Student: A phenylalanine on a helix, with arginines to either side of the patch around it, marks this site. The target is the antitoxin component of a Bacteroidales toxin-antitoxin system, and the binder is a 64-residue minibinder.

Target: MANEEILTYLQDVLDAINDVQSCFTDFPDSFDLFERDMMRKCVVERKTEIMGEAINRIRKVEPTLEIPNARAIIDTRNRIIHSYDNVQPAFLWSLVRRHIPQLKKDITRIITDYEELYNREQRITPGN

Starting binder: SDDDDAEIDRLTEEITEKMDEKDRVAQELADGGGGDSPLQQRLLVILFDLRRLEKRLINVFRRQ

Co-folded model of the target and the binder:
Amino acid sequence: MANEEILTYLQDVLDAINDVQSCFTDFPDSFDLFERDMMRKCVVERKTEIMGEAINRIRKVEPTLEIPNARAIIDTRNRIIHSYDNVQPAFLWSLVRRHIPQLKKDITRIITDYEELYNREQRITPGN
Amino acid sequence: SDDDDAEIDRLTEEITEKMDEKDRVAQELADGGGGDSPLQQRLLVILFDLRRLEKRLINVFRRQ
């Protein structure tokens, strides 16, 4: 079913978000430390690619679904896969600090909305 | 701060828009065989603007 497929992809996005955030649990809020941290930069790049791919799959199944804060993630994924893709550390840090948390709010809300809609469709309403 | 967060969001949106423009111009250059001097100049301006925006973003992070 399209709803079940979309929920799977939404969960893939959320899992990648949580993986990034777990890398930064004890990390100081310091761009200079992040810039020198090759391993955390690689995690952000890889997980952003996974996020963007999952979002693209959602958009193919449901083109009208709005994910307001997805643009930076999709654009970063596209740069990575085109192989001329030195995403600057400051932009990656902005993903960690701003865009990934904003996307998490969107993804969580959309998951809740889809679960509620599915539950409504399982019940016979007056007039059906 | 909230002002810094808004500036980060604004700068990253401008960077994203400039990166999209860069990709379009680079594709047009590739399609035309690489000899279009106005497109080459436009690409250089875009790259200069991207460097400036990225430096401003770094400065915001270092203020925090």

Tutor: That is target Phe91, which the binder's first helix crosses while its second lies against target Phe31 and Ala90. Every structure and binding effect here is predicted, and none is measured. Swaps are always in the binder, made on the best design so far, the parent.

Student: Met19 touches target Arg79, and Asp20 pairs with target Arg71. What do Met19Trp and Asp20Glu do to predicted affinity?

Tutor: They raise it, and this mutant becomes the parent. Trp19 spreads over target Asp75, Arg79, Val87 and Phe91, with a backbone hydrogen bond to Arg79. Glu20 lacks the salt bridge here, so the broad indole ring is the likelier contributor, though neither swap is isolated.

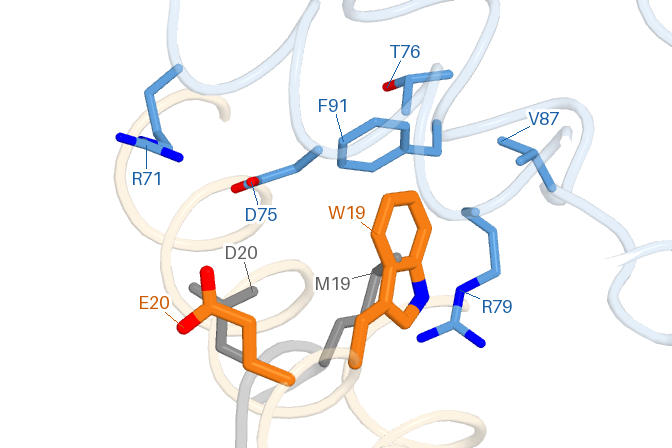
Met19Trp and Asp20Glu, old side chains gray and new ones orange, with target Arg71, Asp75, Arg79 and Phe91 in blue. In every panel, a dashed line is a polar contact in that particular model; only those that persist from model to model count as bonds in the text.

Student: Asp5 pairs with target Arg98, and Ile15 rests on target Phe91. Can the Asp5Glu, Ile15Gly mutant out-bind the parent?

Tutor: No, it is predicted to fall short. Glu5 keeps the salt bridge, but Gly15 hardly reaches Phe91, and binder Thr12 and Thr16 lose that ring too. Glycine probably costs both packing and helix stability.

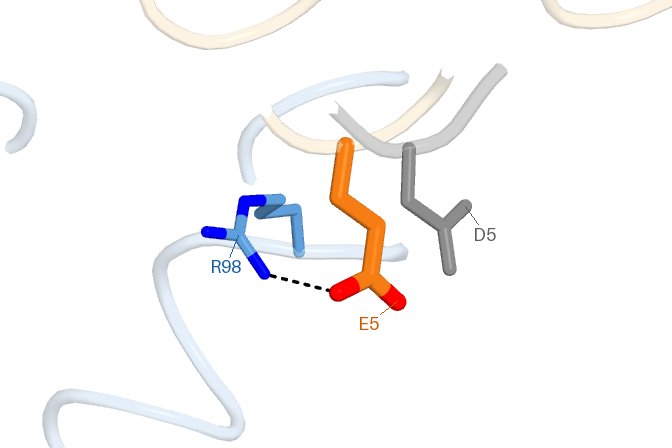
Asp5Glu beside target Arg98.

Student: Ile8 leans on target Arg98, and Leu57 on target Ala90. With Ile8Val and Leu57His, is binding tighter or looser?

Tutor: Far looser, in the prediction. Val8 only grazes Arg98, while His57 contacts target Ala90 and Phe91 and hydrogen-bonds to Ser94. That bond may not repay burying a polar ring.

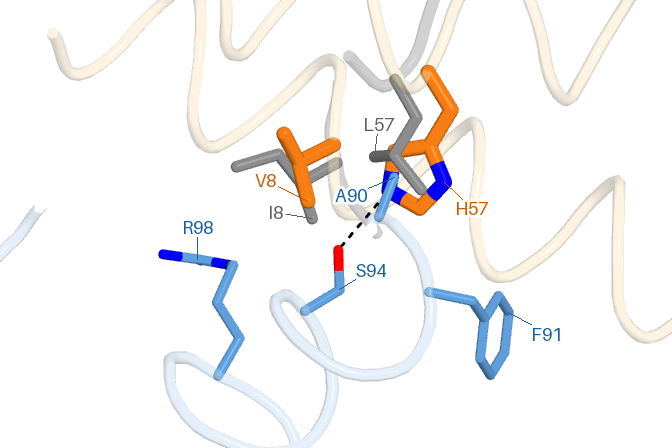
Leu57His and Ile8Val with target Ala90, Phe91, Ser94 and Arg98.

Student: Asp9 pairs with target Arg98, Glu20 sits near target Asp75, and Phe61 covers target Phe31, Ala90, Trp93 and Ser94. Do Asp9Glu, Glu20Leu and Phe61Leu make a better binder?

Tutor: No, a much poorer one is predicted. Glu9 retains the pairing, Leu20 finds no lasting partner, and Leu61 loses Ser94. Leucine may fill this aromatic patch less well than a ring.

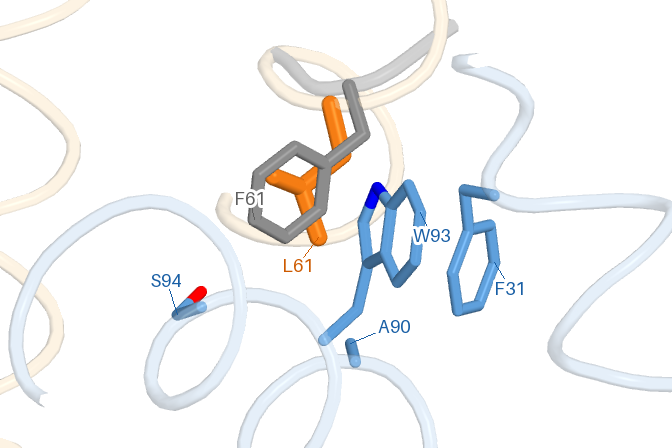
Phe61Leu against target Phe31, Ala90, Trp93 and Ser94.

Student: Trp19 spans target Arg79 and Phe91, Phe61 fills that patch, and Arg62 pairs with target Asp32 and Glu35. Which way does binding move with Trp19Glu, Phe61Met and Arg62Asn?

Tutor: Sharply downward, as computed, with no reliable placement of the binder. New contacts cannot be read, but removing two rings and a positive charge plausibly loosens both helices' hold.

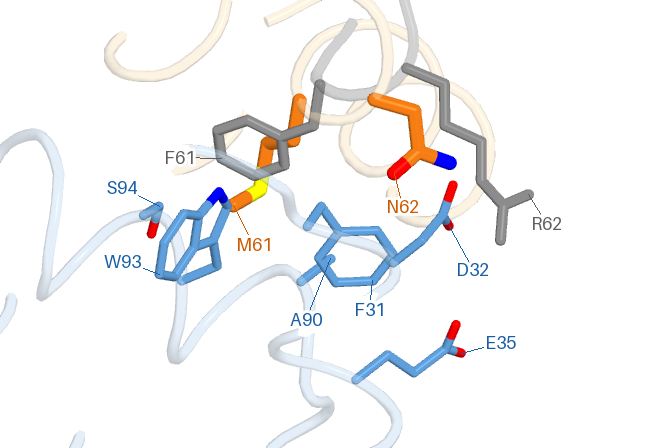
Phe61Met and Arg62Asn laid onto the parent's pose, near target Phe31, Asp32, Glu35 and Trp93.

Student: Ile58 touches target Phe31 and Ala90, a turn from binder Phe61 and Arg62. Would you expect Ile58Phe, Phe61Pro and Arg62Ile to help engagement?

Tutor: No, I would expect them to hinder it greatly. No convincing complex emerges. Proline probably distorts the second helix, and isoleucine cannot pair with the target's acids.

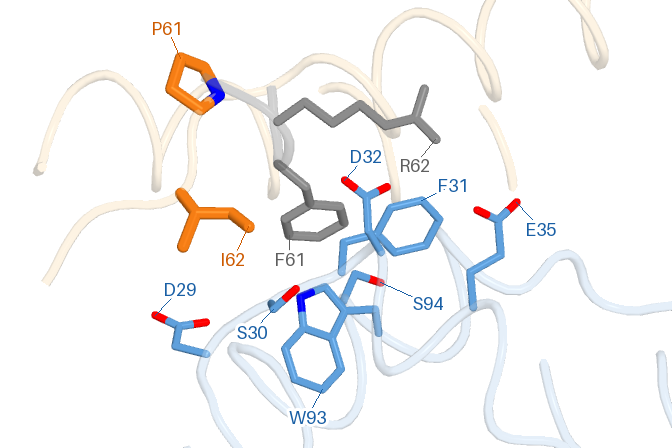
Arg62Ile and Phe61Pro laid onto the parent's pose, near target Phe31, Asp32, Glu35 and Trp93.

Student: Thr16 touches target Asp75 and Phe91, and Phe61 sits by target Trp93. What do Thr16Arg and Phe61Trp do to affinity?

Tutor: Nothing meaningful; predicted affinity holds steady and the parent stays. Arg16 forms a salt bridge with Asp75. Trp61 hydrogen-bonds to target Ser94 and reaches Arg97 and Arg98, but leaves Ala90. Both positions seem to accept bulk, though the extra contacts bring no net gain.

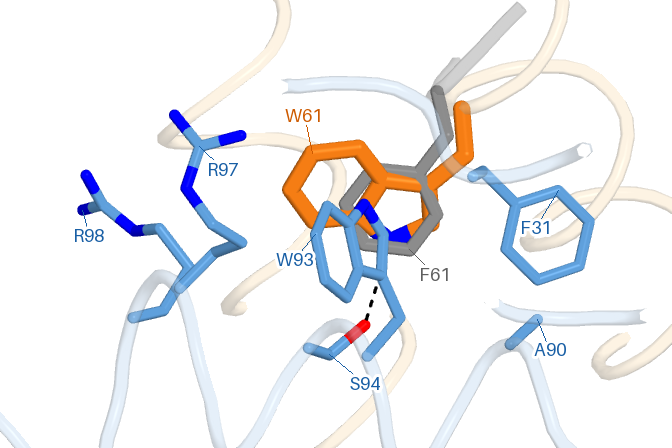
Phe61Trp among target Phe31, Trp93, Ser94, Arg97 and Arg98.

Student: Asp5 pairs with target Arg98, Thr12 touches target Phe91 and hydrogen-bonds to His99, and Glu54 meets target Gln88. Can Asp5Ser, Thr12Ile and Glu54Gln beat the parent?

Tutor: No, predicted binding falls far short. Ser5 loses the salt bridge, Ile12 lies against His99 without a hydrogen bond, and Gln54 still meets Gln88. The two lost polar links are plausible causes.

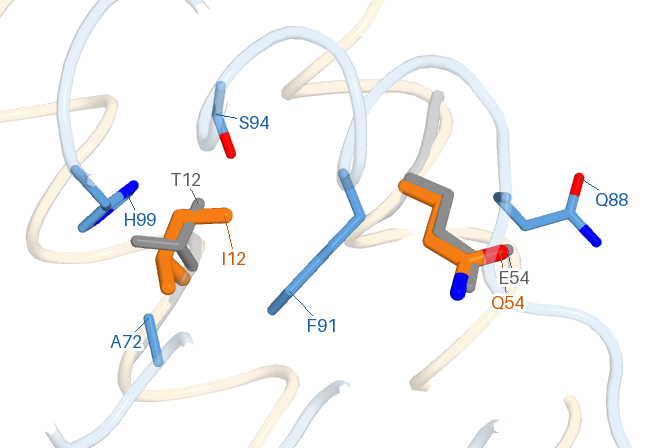
Thr12Ile and Glu54Gln with target Gln88, Phe91, Ser94 and His99.

Student: Asp9 pairs with target Arg98, and Thr16 contacts target Asp75 and Phe91. Do Asp9Thr and Thr16Met tighten or loosen binding?

Tutor: Neither; predicted binding is about equal, so the parent stays. Thr9 hydrogen-bonds to Arg98, and Met16 adds target Arg71 and Ala72. Wider packing may offset the lost salt bridge.

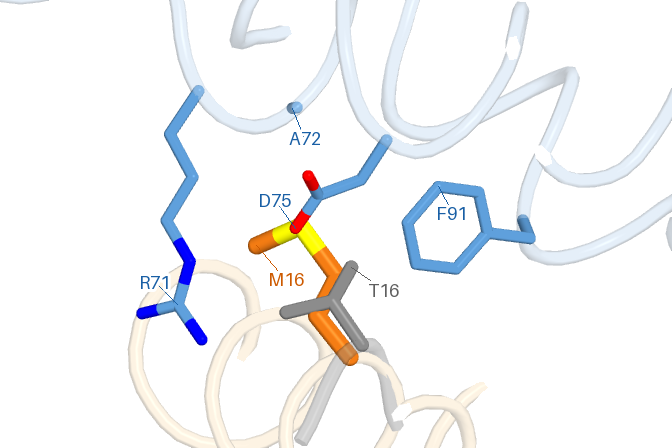
Thr16Met with target Arg71, Ala72, Asp75 and Phe91.

Student: Thr12 bonds to target His99, Leu57 touches target Ala90, and Arg62 holds target Asp32 and Glu35. Is the Thr12Asn, Leu57Met, Arg62Tyr mutant a better binder than the parent?

Tutor: No, it is a far poorer one, as modelled, and it sits differently. Met57 lies on target Met38 and Met39, which Asn12 just brushes, and Tyr62 meets target Arg46. The move suggests that the original fit is spoiled, though no single swap can be blamed.

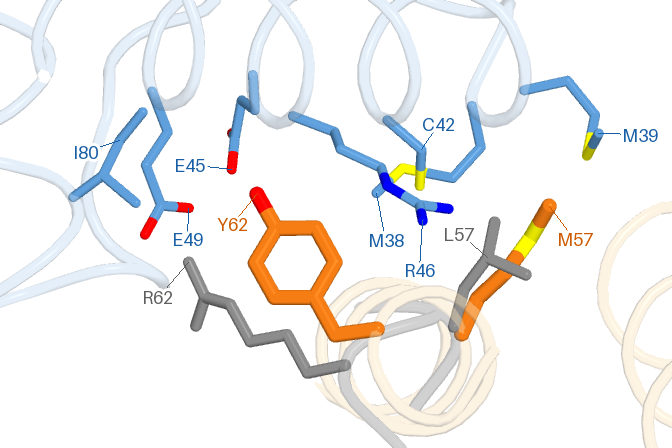
Arg62Tyr and Leu57Met, with the parent laid onto the mutant's pose, near target Met38, Met39 and Arg46.

Student: Thr12 bonds to target His99, Phe61 occupies the aromatic patch, and Gln64 has no steady partner. Which way does binding move with Thr12Leu, Phe61Tyr and Gln64Met?

Tutor: Steeply downward, by prediction. Tyr61 hydrogen-bonds to target Ser94 and Met64 stays free. Leu12 loses the His99 bond, while binder Thr16 slips off target Asp75 and Trp19 off target Val87. A greasy residue at 12 may unsettle the first helix's seating.

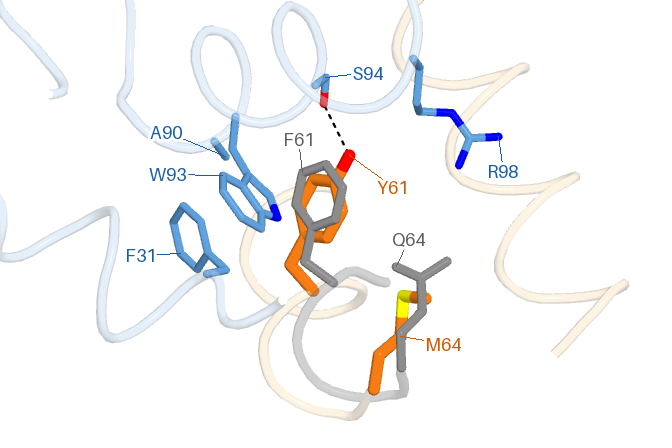
Phe61Tyr and Gln64Met with target Phe31, Trp93, Ser94 and Arg98.

Student: Thr16 and Trp19 both touch target Asp75 and Phe91, and Arg62 pairs with target Asp32 and Glu35. Should Thr16Arg, Trp19Leu and Arg62His help?

Tutor: No, they are expected to hinder binding badly. Leu19 keeps only target Arg79, His62 merely hydrogen-bonds to Asp32, and Arg16 pairs with Asp75 but approaches the like-charged target Arg71. Since Arg16 also appears in a tie, suspicion falls more on the other two.

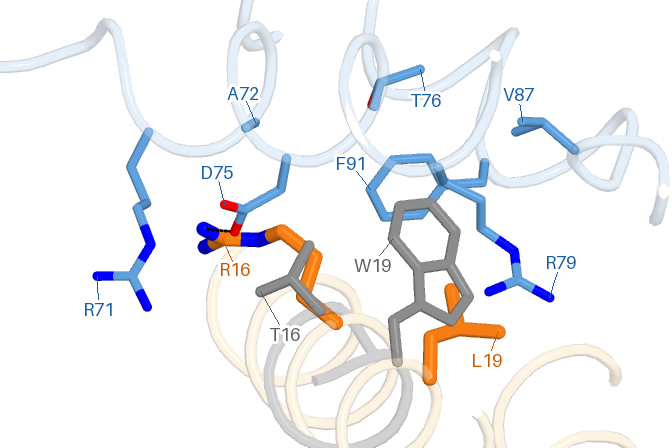
Thr16Arg and Trp19Leu with target Arg71, Asp75, Arg79 and Phe91.

Student: Asp5 pairs with target Arg98, Glu20 neighbours target Asp75, and Phe61 meets target Trp93. What do Asp5Trp, Glu20Tyr and Phe61Met do to affinity?

Tutor: They lower predicted affinity greatly. Trp5 lies on target Arg97 and Arg98, Tyr20 hydrogen-bonds to Asp75 and target Asn78, and Met61 keeps the ring's partners. Perhaps that cannot replace the ring, the salt bridge and binder Thr12's bond to target His99, which also goes.

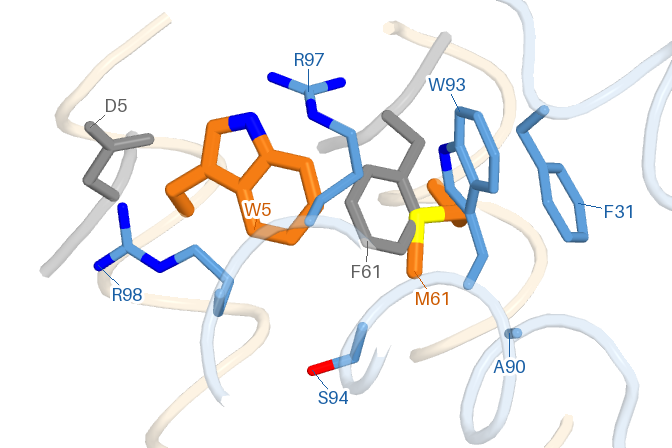
Phe61Met and Asp5Trp with target Phe31, Trp93, Arg97 and Arg98.

Student: Asp5 and Glu20 have those same neighbours, and Glu54 touches target Gln88. Can Asp5Asn, Glu20Phe and Glu54Arg out-bind the parent?

Tutor: No, this mutant is predicted to fall short. Arg54 gains a hydrogen bond to Gln88, but Phe20 finds no stable contact, Asn5 loses the charge pairing, and binder Trp19 loses target Asp75 and its bond to Arg79. Any of these losses could contribute.

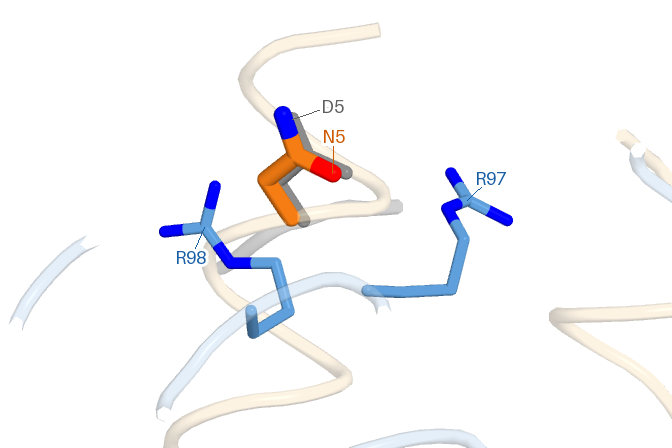
Asp5Asn beside target Arg97 and Arg98.

Student: Asp9 pairs with target Arg98, and Leu57 rests on target Ala90. Is the Asp9Ser, Leu57Phe mutant a better binder?

Tutor: No, it is computed to be far poorer, with no trustworthy pose. The Asp9Thr mutant ties without that salt bridge, so crowding by the rigid Phe57 ring is a reasonable guess.

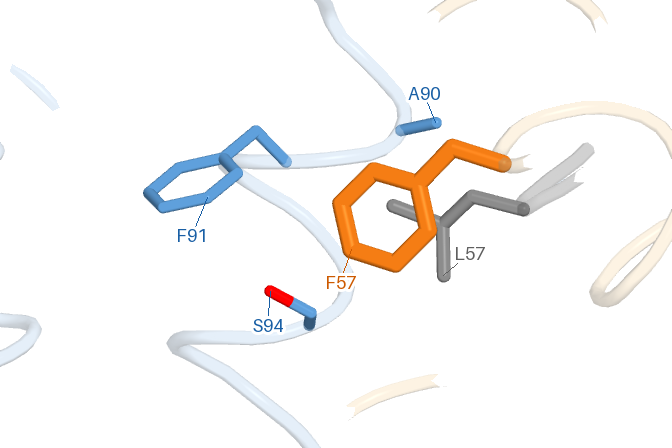
Leu57Phe near target Ala90, Phe91 and Ser94.

Student: Ile8 contacts target Arg98, and Leu57 target Ala90. Would Ile8Ser and Leu57Pro help engagement?

Tutor: No, they are predicted to hinder it severely, leaving the binder's position uncertain. Serine removes nonpolar surface, and proline, lacking a backbone amide hydrogen, probably disrupts the second helix.

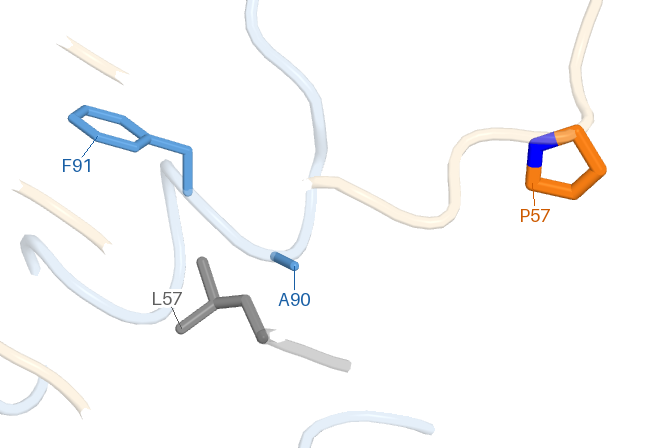
Leu57Pro laid onto the parent's pose, near target Ala90 and Phe91.

Student: Glu20 lies near target Asp75, and Phe61 on target Phe31 and Trp93. Do Glu20Asp and Phe61Lys tighten or loosen binding?

Tutor: They loosen it greatly, in the prediction, and no dependable arrangement appears. The starting design docks with Asp20, so a charged lysine in the aromatic patch is the likelier problem.

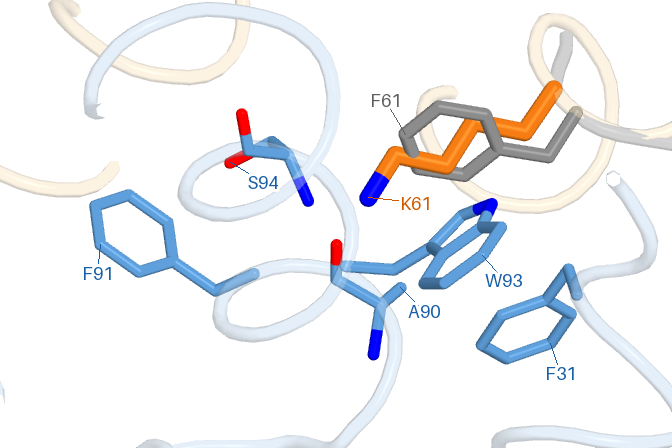
Phe61Lys laid onto the parent's pose, near target Phe31, Ala90 and Trp93.

Student: Thr12 bonds to target His99, and Glu54 touches target Gln88. Which direction does binding take with Thr12Ile and Glu54Asn?

Tutor: Downward, as modelled. Asn54 keeps Gln88, and Ile12 contacts target Phe91, Ser94 and His99 without a hydrogen bond. Again, packing alone seems insufficient there.

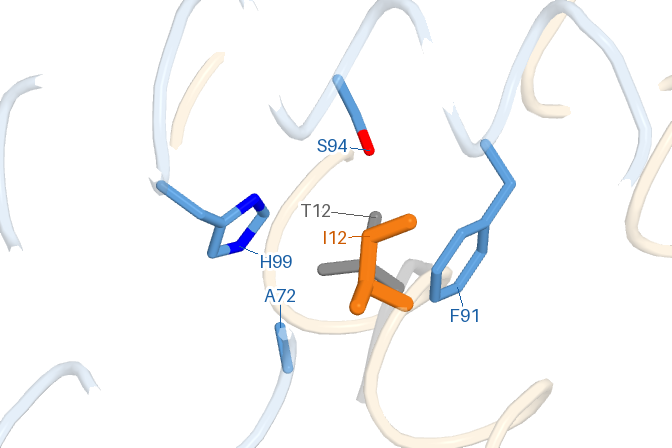
Thr12Ile with target Ala72, Phe91, Ser94 and His99.

Student: Thr12 bonds to target His99, Thr16 touches target Asp75 and Phe91, and Phe61 covers the aromatic patch. Would you expect Thr12Asp, Thr16Leu and Phe61Tyr to help?

Tutor: Yes, predicted binding improves, and this becomes the parent. Asp12 hydrogen-bonds to both His99 and target Ser94, Leu16 adds target Arg71 and Ala72, and Tyr61 also bonds to Ser94. Binder Glu13 gains a salt bridge to Arg71, though Arg62 loses target Asp32. Polar bonds plus wider packing probably help together; Tyr61 also appears in a mutant predicted to be much weaker, so it guarantees nothing alone.

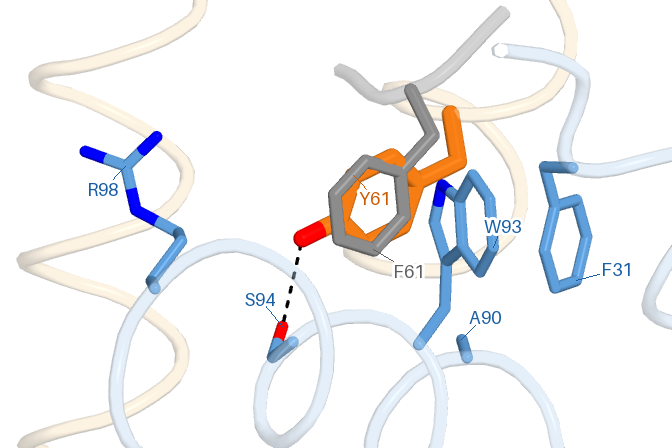
Phe61Tyr with target Phe31, Ala90, Trp93 and Ser94.

Student: Which design is best overall?

Tutor: That one, predicted to bind far better than the start. It carries Thr12Asp, Thr16Leu, Met19Trp, Asp20Glu and Phe61Tyr.

Final binder: SDDDDAEIDRLDEEILEKWEEKDRVAQELADGGGGDSPLQQRLLVILFDLRRLEKRLINVYRRQ

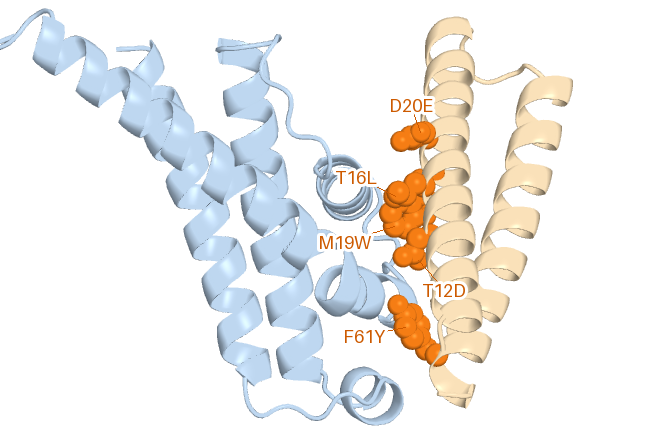
The final complex, target pale blue and binder pale orange, with side chains that differ from the start as orange spheres.

Student: What does this target want from a binder?

Tutor: The predictions favor nonpolar cover for target Phe91 and Ala90 from binder Ile15, Leu16, Trp19, Leu57 and Ile58, and an aromatic ring at 61 against target Phe31 and Trp93. At 12 they favor aspartate or threonine bonding to target His99. Around the edge they favor complementary charges: Asp5, and less strictly Asp9, facing target Arg98, and Arg62 facing target Glu35.

They disfavor proline or glycine in the contacting helices, smaller residues at 19, greasy ones at 12, rings at 57 and nonaromatic residues at 61. Every mutant combines swaps, so each preference remains an inference.